# Designing a minibinder for a bacterial peptidyl-prolyl cis-trans isomerase

Target sequence: MTALKLEDTQVGTGPEAITGDTVEVHYIGRLADGKQFDTSCDRGQPFSFRLGAGQVIPGWDSGIVGMKVGGKRRLFIPANLAYGAASPSPDIPANSPLIFDVELLKVTKP

Starting minibinder: QKFDEELFEDLKEFVEKNPHPLLIFYFFLRAFKEIKSEEYREKLKELFKEFYEKNKDYFEKKNQ

In silico complex, binder last:
Amino acid sequence: MTALKLEDTQVGTGPEAITGDTVEVHYIGRLADGKQFDTSCDRGQPFSFRLGAGQVIPGWDSGIVGMKVGGKRRLFIPANLAYGAASPSPDIPANSPLIFDVELLKVTKP
Amino acid sequence: QKFDEELFEDLKEFVEKNPHPLLIFYFFLRAFKEIKSEEYREKLKELFKEFYEKNKDYFEKKNQ
């Protein structure tokens, strides 16, 4: 896995997310072998962040742009657009590419 | 510096609003690279320590 790859599993019908918007998402994160390491469902609420602001890994900031509310997208993220050489938990070794399934729930314009 | 203050305050607010330690961890990595002033680096270390301790089970126990 050497480049960001996007696969729309469901195209949404609501507002489009663009750089600068605040977005709310549900997500499931997996290693390349399919093992899940995190999900928003375990946190009790969706995750909210400003798209393109560097609040999240670069693969998210690039990969979520263009989703529409109600959409679902799988992101195949190379390690250098994820955590790179850092290991943020025992479940994510250094230099791990990541796969996220992302559902866009809400877009709030700035 | 104004940049360091603004980035730190943005991160602090982000930490307060989100119970998603893995996703927040990236913002800390970025902040440790970008914040230069000693004052805000010390504040950043304190915020990270609190964040890590609050989420210690997540960071240390998923290896089973």

All structures and outcomes here are computed by structure prediction, and no binding has been measured.

## Candidate 1

With the starting design as the template, what does Arg30Leu do in the binder's second helix?

Prediction: Affinity is lower. Arg30 hydrogen-bonds to the backbone of target Ala53 and Gly54. Leucine still touches Gly54, but its side chain cannot donate hydrogen bonds, which probably explains the loss.

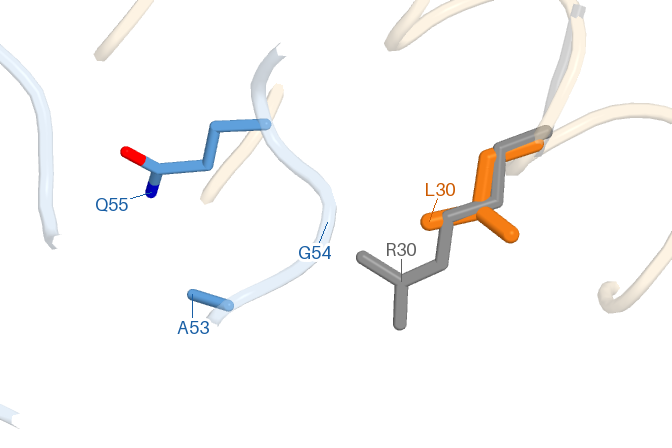
Arg30Leu near target Ala53, Gly54 and Gln55, with the old side chain gray, the new one orange and target residues blue. These views use one predicted model apiece and draw its polar contacts as dashes; the text counts only contacts that most of the models share.

## Candidate 2

What follows from pairing Pro19Glu, in the loop before the second helix, with Leu23Met, inside that helix?

Prediction: Affinity is higher, and this candidate becomes the template. Glu19 keeps proline's contact with target Gln45 and adds a backbone hydrogen bond to Arg43. Met23 meets the same target aromatics as leucine, Tyr27, Phe47 and Trp60, and its flexibility may improve the fit. Neither replacement can be credited separately.

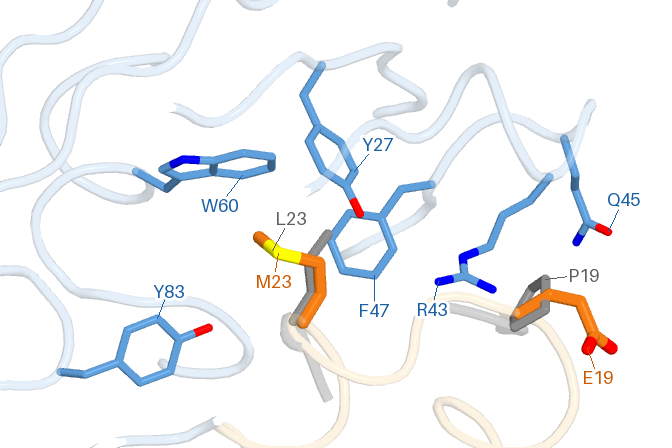
Leu23Met and Pro19Glu with target Tyr27, Arg43, Gln45, Phe47, Trp60 and Tyr83.

## Candidate 3

How does Arg30Met fare in the second helix?

Prediction: The template has the higher affinity. Like leucine, methionine touches target Gly54 but gives up the hydrogen bonds to the Ala53 and Gly54 backbone. A long, flexible side chain seems insufficient without arginine's polar tip.

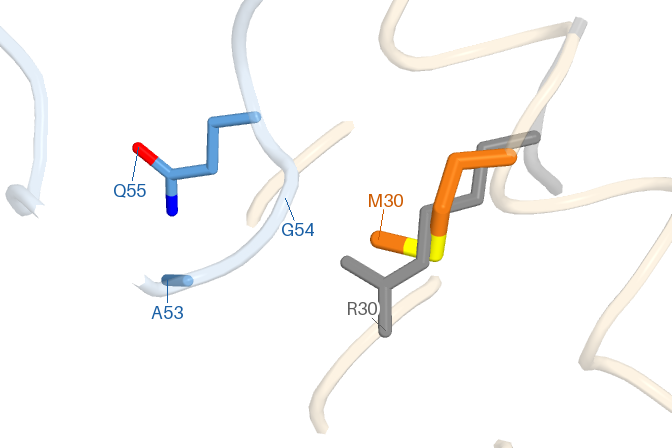
Arg30Met beside target Ala53, Gly54 and Gln55.

## Candidate 4

What happens with Glu19Gly in the first loop and Lys62Leu in the binder's tail?

Prediction: Together they give lower affinity. Gly19 loses the backbone hydrogen bond to target Arg43 and most of the contact with Gln45, while Leu62 only grazes Pro90, where lysine rested. Glycine may also loosen the loop, but either replacement could be responsible.

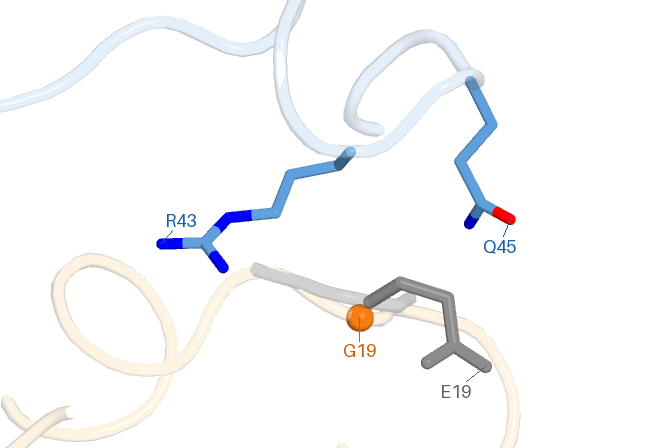
Glu19Gly near target Arg43 and Gln45.

## Candidate 5

What is the effect of Phe14Tyr in the first helix combined with Arg30Phe in the second?

Prediction: Affinity is much lower. Tyr14 stays against target Phe47 and hydrogen-bonds to the Ser48 backbone, but leaves Phe49 and Gln55. Phe30 touches Gly54 without arginine's hydrogen bonds. That echoes the earlier losses at position 30, though Tyr14 may contribute too.

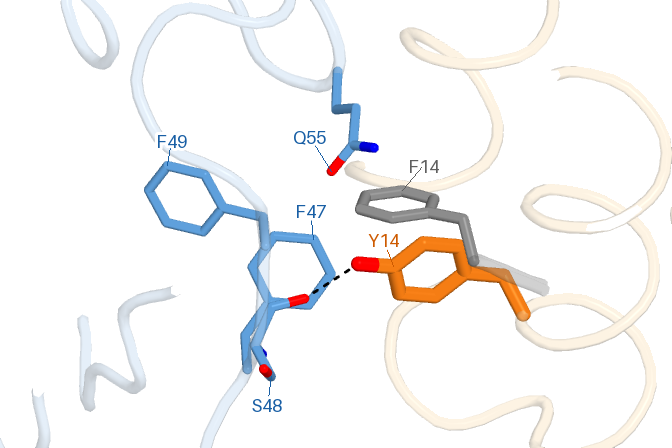
Phe14Tyr among target Phe47, Ser48, Phe49 and Gln55.

## Candidate 6

What does the added hydroxyl of Phe27Tyr do in the binder's second helix?

Prediction: It brings higher affinity, and the candidate takes over as the template. Both rings lie against target Gln55, so the contacts do not explain the gain. A ring with a polar edge may simply suit this polar neighbor.

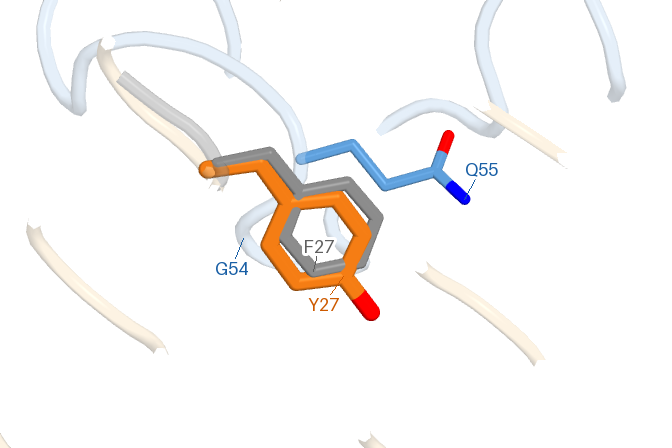
Phe27Tyr next to target Gly54 and Gln55.

## Candidate 7

How does the design respond to Met23Phe in the second helix?

Prediction: Affinity ends up lower. Phenylalanine keeps methionine's contacts with target Tyr27, Phe47 and Trp60 and also reaches Val56, Ile57 and Phe100. Meanwhile, binder Leu22 loses touch with target Asp38. The rigid ring may crowd the pocket, so more contacts need not mean a better fit.

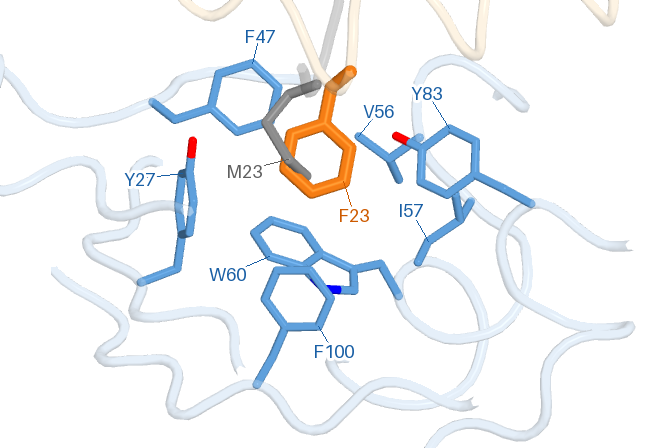
Met23Phe with target Tyr27, Phe47, Val56, Ile57, Trp60, Tyr83 and Phe100.

## Candidate 8

What comes of Tyr27Arg in the binder's second helix?

Prediction: Affinity is far lower. Arginine still lies against target Gln55, but binder Asp10 loses its salt bridge to Arg50 and its hydrogen bond to Gln55, and binder Phe14 leaves target Phe49. The new positive charge may compete for Asp10, or a ring may be needed to support this patch.

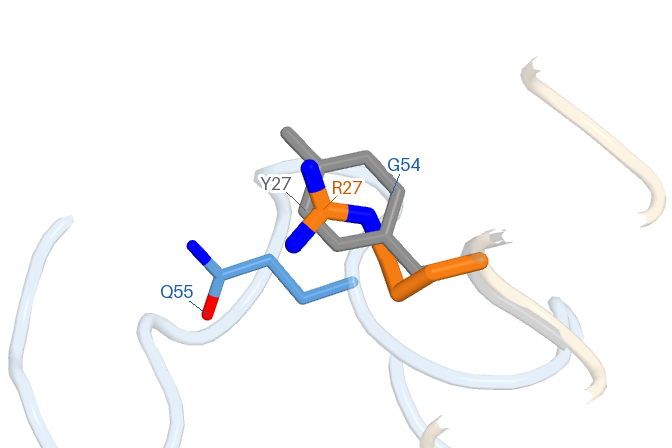
Tyr27Arg beside target Gly54 and Gln55.

## Candidate 9

Does Asn63Val, in the binder's tail, make a difference?

Prediction: Affinity is essentially unchanged, and the template is kept. Asparagine has no consistent target contact here, whereas valine touches Asp91. A nonpolar group probably gains little against a charged loop residue.

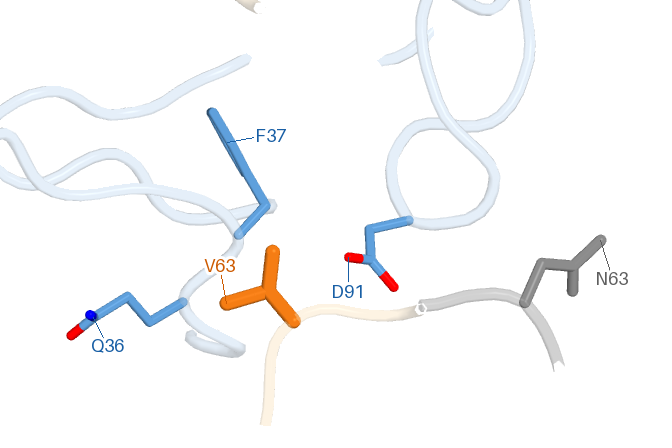
Asn63Val near target Gln36, Phe37 and Asp91, with the old binder laid onto the new pose.

## Candidate 10

What does Asp10Thr do in the first helix?

Prediction: The result is much lower affinity. Aspartate forms a salt bridge with target Arg50 and a hydrogen bond with Gln55. Neutral threonine makes neither and only brushes Gln55, which suggests that the negative charge anchors this helix.

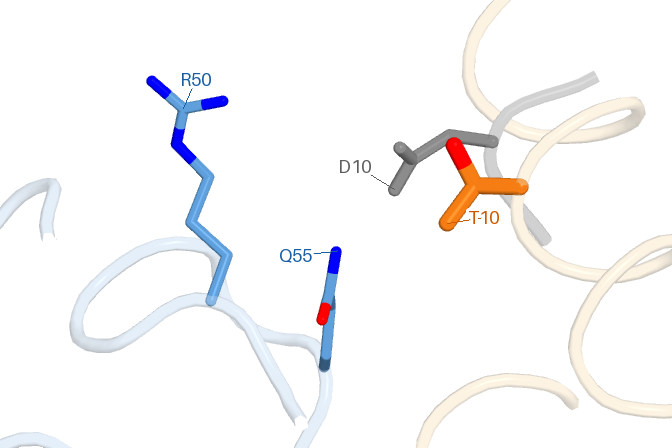
Asp10Thr near target Arg50 and Gln55.

## Candidate 11

How does Tyr58Phe fare in the third helix?

Prediction: Affinity is higher, making this the new template. Tyrosine only skims target Phe37, Asp38 and Arg43, while phenylalanine settles against Ser89. Removing a hydroxyl that has no steady partner on the target may let the ring sit more comfortably.

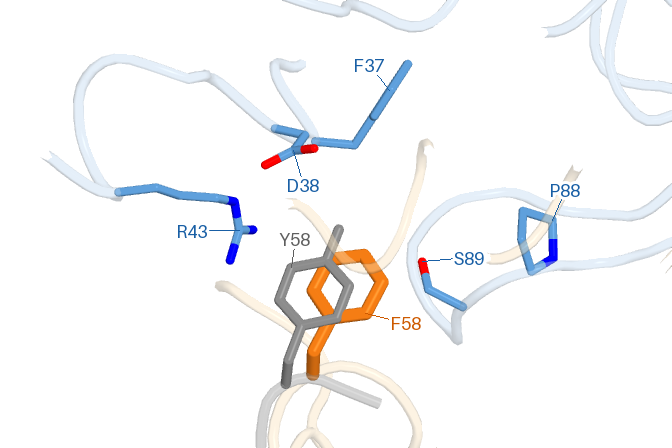
Tyr58Phe with target Phe37, Asp38, Arg43, Pro88 and Ser89.

## Candidate 12

What happens with Leu22Ala, near the start of the second helix?

Prediction: This candidate has lower affinity. Leucine nestles among target Phe37, Asp38, Tyr83, Pro88 and Ile92. Alanine retains only the backbone hydrogen bond to Tyr83 and presumably leaves this largely hydrophobic pocket underfilled.

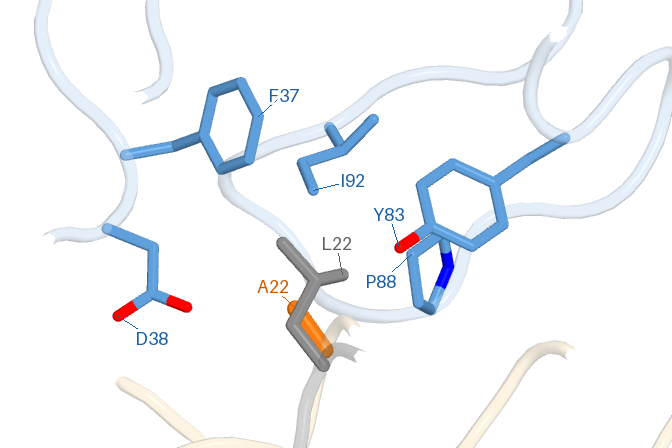
Leu22Ala among target Phe37, Asp38, Tyr83, Pro88 and Ile92.

## Candidate 13

What follows from His20Leu in the first loop together with Asn63Val in the tail?

Prediction: Affinity is far lower, and the binder cannot be placed reliably, so its new contacts are unknown. In the template, His20 sits among target Tyr27, Ser40, Arg43, Gln45 and Phe47 and hydrogen-bonds to the Gln45 backbone. Losing that polar ring is the likelier cause, since Asn63Val alone was neutral earlier. However, Asn63 hydrogen-bonds to target Asp91 in the current template, so it may now matter too.

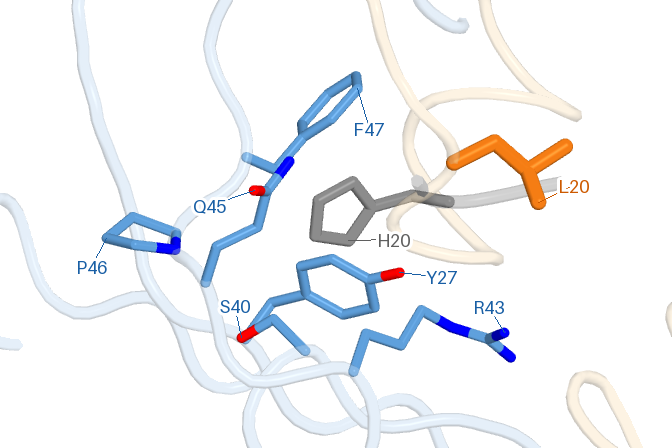
His20Leu with target Tyr27, Ser40, Arg43, Gln45, Pro46 and Phe47, the variant laid onto the earlier design's pose.

## Candidate 14

How do Asp10Phe in the first helix and Pro21Ala at the start of the second act together?

Prediction: They leave affinity much lower. Asp10's bonds to target Arg50 and Gln55 disappear, as does Pro21's contact with Arg43, and neither new residue finds a lasting target partner. The lost charge could account for this, as with Asp10Thr, but proline's share is unknown.

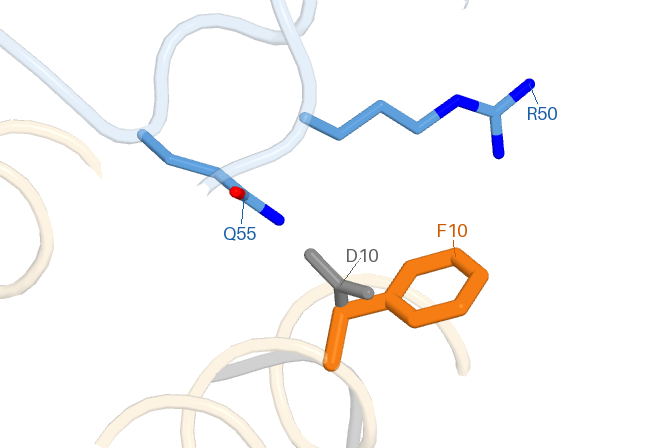
Asp10Phe near target Arg50 and Gln55.

## Candidate 15

What is the effect of Lys62Tyr in the tail?

Prediction: Affinity is lower than the template's. Lysine rests on target Pro90, whereas tyrosine makes no consistent contact. Binder Lys17 also loses its backbone hydrogen bond to target Gln45. A flexible, positive side chain may better suit the target loop, which carries Asp91.

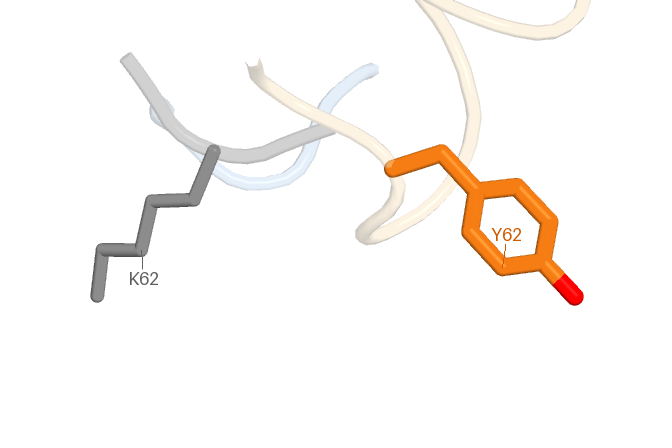
Lys62Tyr, with the old binder laid onto the new pose and no target residue close enough to draw.

## Candidate 16

What happens when the first helix carries both Asp10Ser and Phe14Tyr?

Prediction: Far lower affinity results. Serine loses the salt bridge to target Arg50 and scarcely reaches Gln55. Tyr14 preserves the contacts with Phe47, Phe49 and Gln55 and adds a hydrogen bond to the Gln55 backbone. The missing charge is again the likely cause, and Phe14Tyr has not been tested alone.

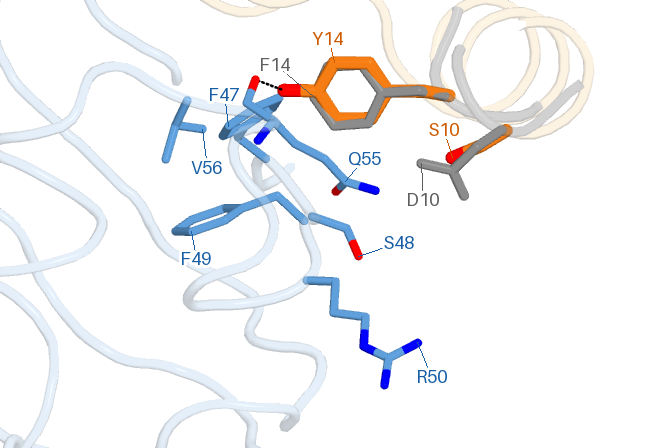
Phe14Tyr and Asp10Ser with target Phe47, Ser48, Phe49, Arg50, Gln55 and Val56.

## Candidate 17

How does the design fare with Tyr26Met in the second helix and Glu60Phe in the third?

Prediction: Affinity is much lower for this pair. Met26 keeps tyrosine's contacts with target Val56, Ile57 and Tyr83 but loses Gln55 and Pro58. Glu60 only grazes target Pro90, and Phe60 has no steady contact. Losing the broad ring at position 26 plausibly matters more, though the replacements are not separated.

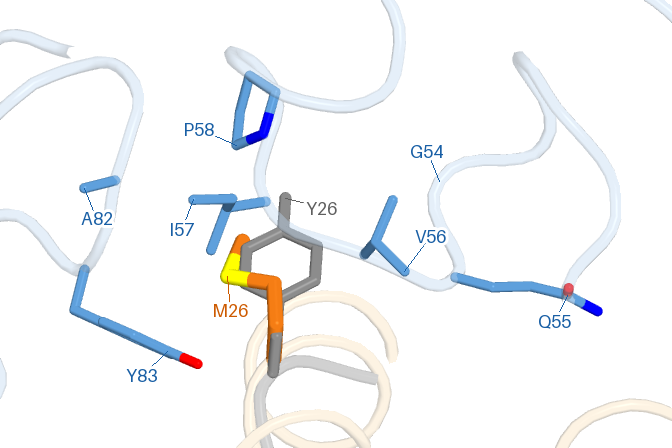
Tyr26Met with target Gly54, Gln55, Val56, Ile57, Pro58, Ala82 and Tyr83.

## Candidate 18

What does Leu22Trp do in the second helix?

Prediction: It gives far lower affinity. Tryptophan keeps most of leucine's contacts and the backbone hydrogen bond, but trades packing against target Tyr83 for Ser89. Binder Phe58 and Lys62 lose their contacts with target Ser89 and Pro90. Taken with Leu22Ala, this suggests a pocket sized for leucine, where a bulky ring displaces its neighbors.

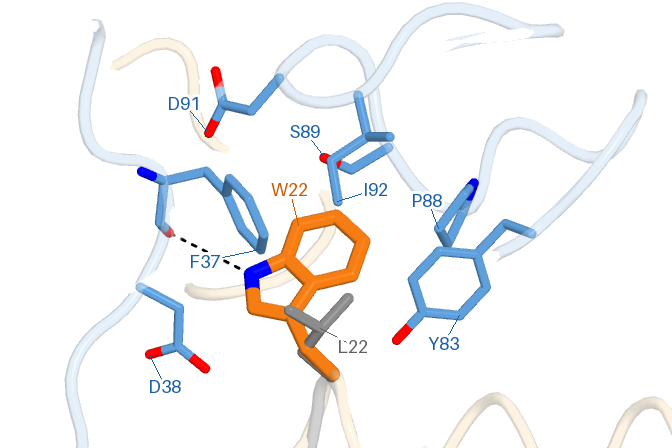
Leu22Trp among target Phe37, Asp38, Tyr83, Pro88, Ser89, Asp91 and Ile92.

## What the target asks of a binder

The best design overall is candidate 11, which carries Pro19Glu, Leu23Met, Phe27Tyr and Tyr58Phe. Its interface is modelled with confidence, and its predicted affinity is far higher than the starting design's.

Final minibinder: QKFDEELFEDLKEFVEKNEHPLMIFYYFLRAFKEIKSEEYREKLKELFKEFYEKNKDFFEKKNQ

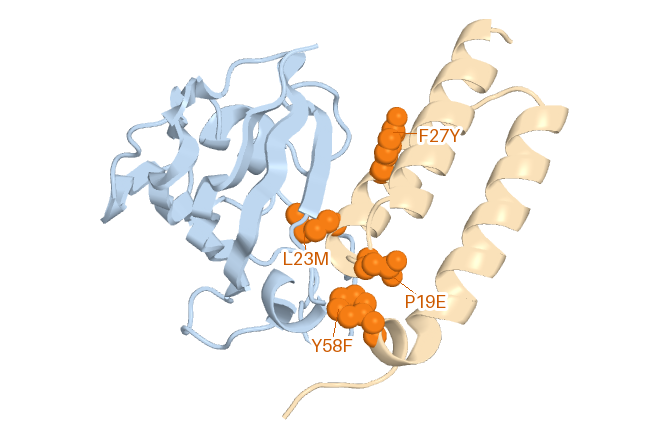
The final complex, with the target pale blue, the binder pale orange and side chains that differ from the start shown as orange spheres.

The predictions favor a well-fitted hydrophobic core on the binder's second helix: medium-sized Leu22 near target Phe37 and Tyr83, flexible Met23 against target Tyr27, Phe47 and Trp60, and probably a ring at position 26, over target Val56 to Pro58. Around it they favor binder Tyr27 beside target Gln55, Phe58 against Ser89 and Lys62 near Pro90. Binder Phe14 covers target Phe47 and Phe49, although its own importance is not isolated.

They also favor polar anchors: a negative charge at binder position 10 for target Arg50, arginine at 30 for the Ala53 and Gly54 backbone, and probably histidine at 20 for the Gln45 backbone.

The replacements to avoid, on these predictions, are those that strip an anchor of its charge or hydrogen bonds, shrink position 22, put an aromatic ring at 22, 23 or 62, or place arginine at 27.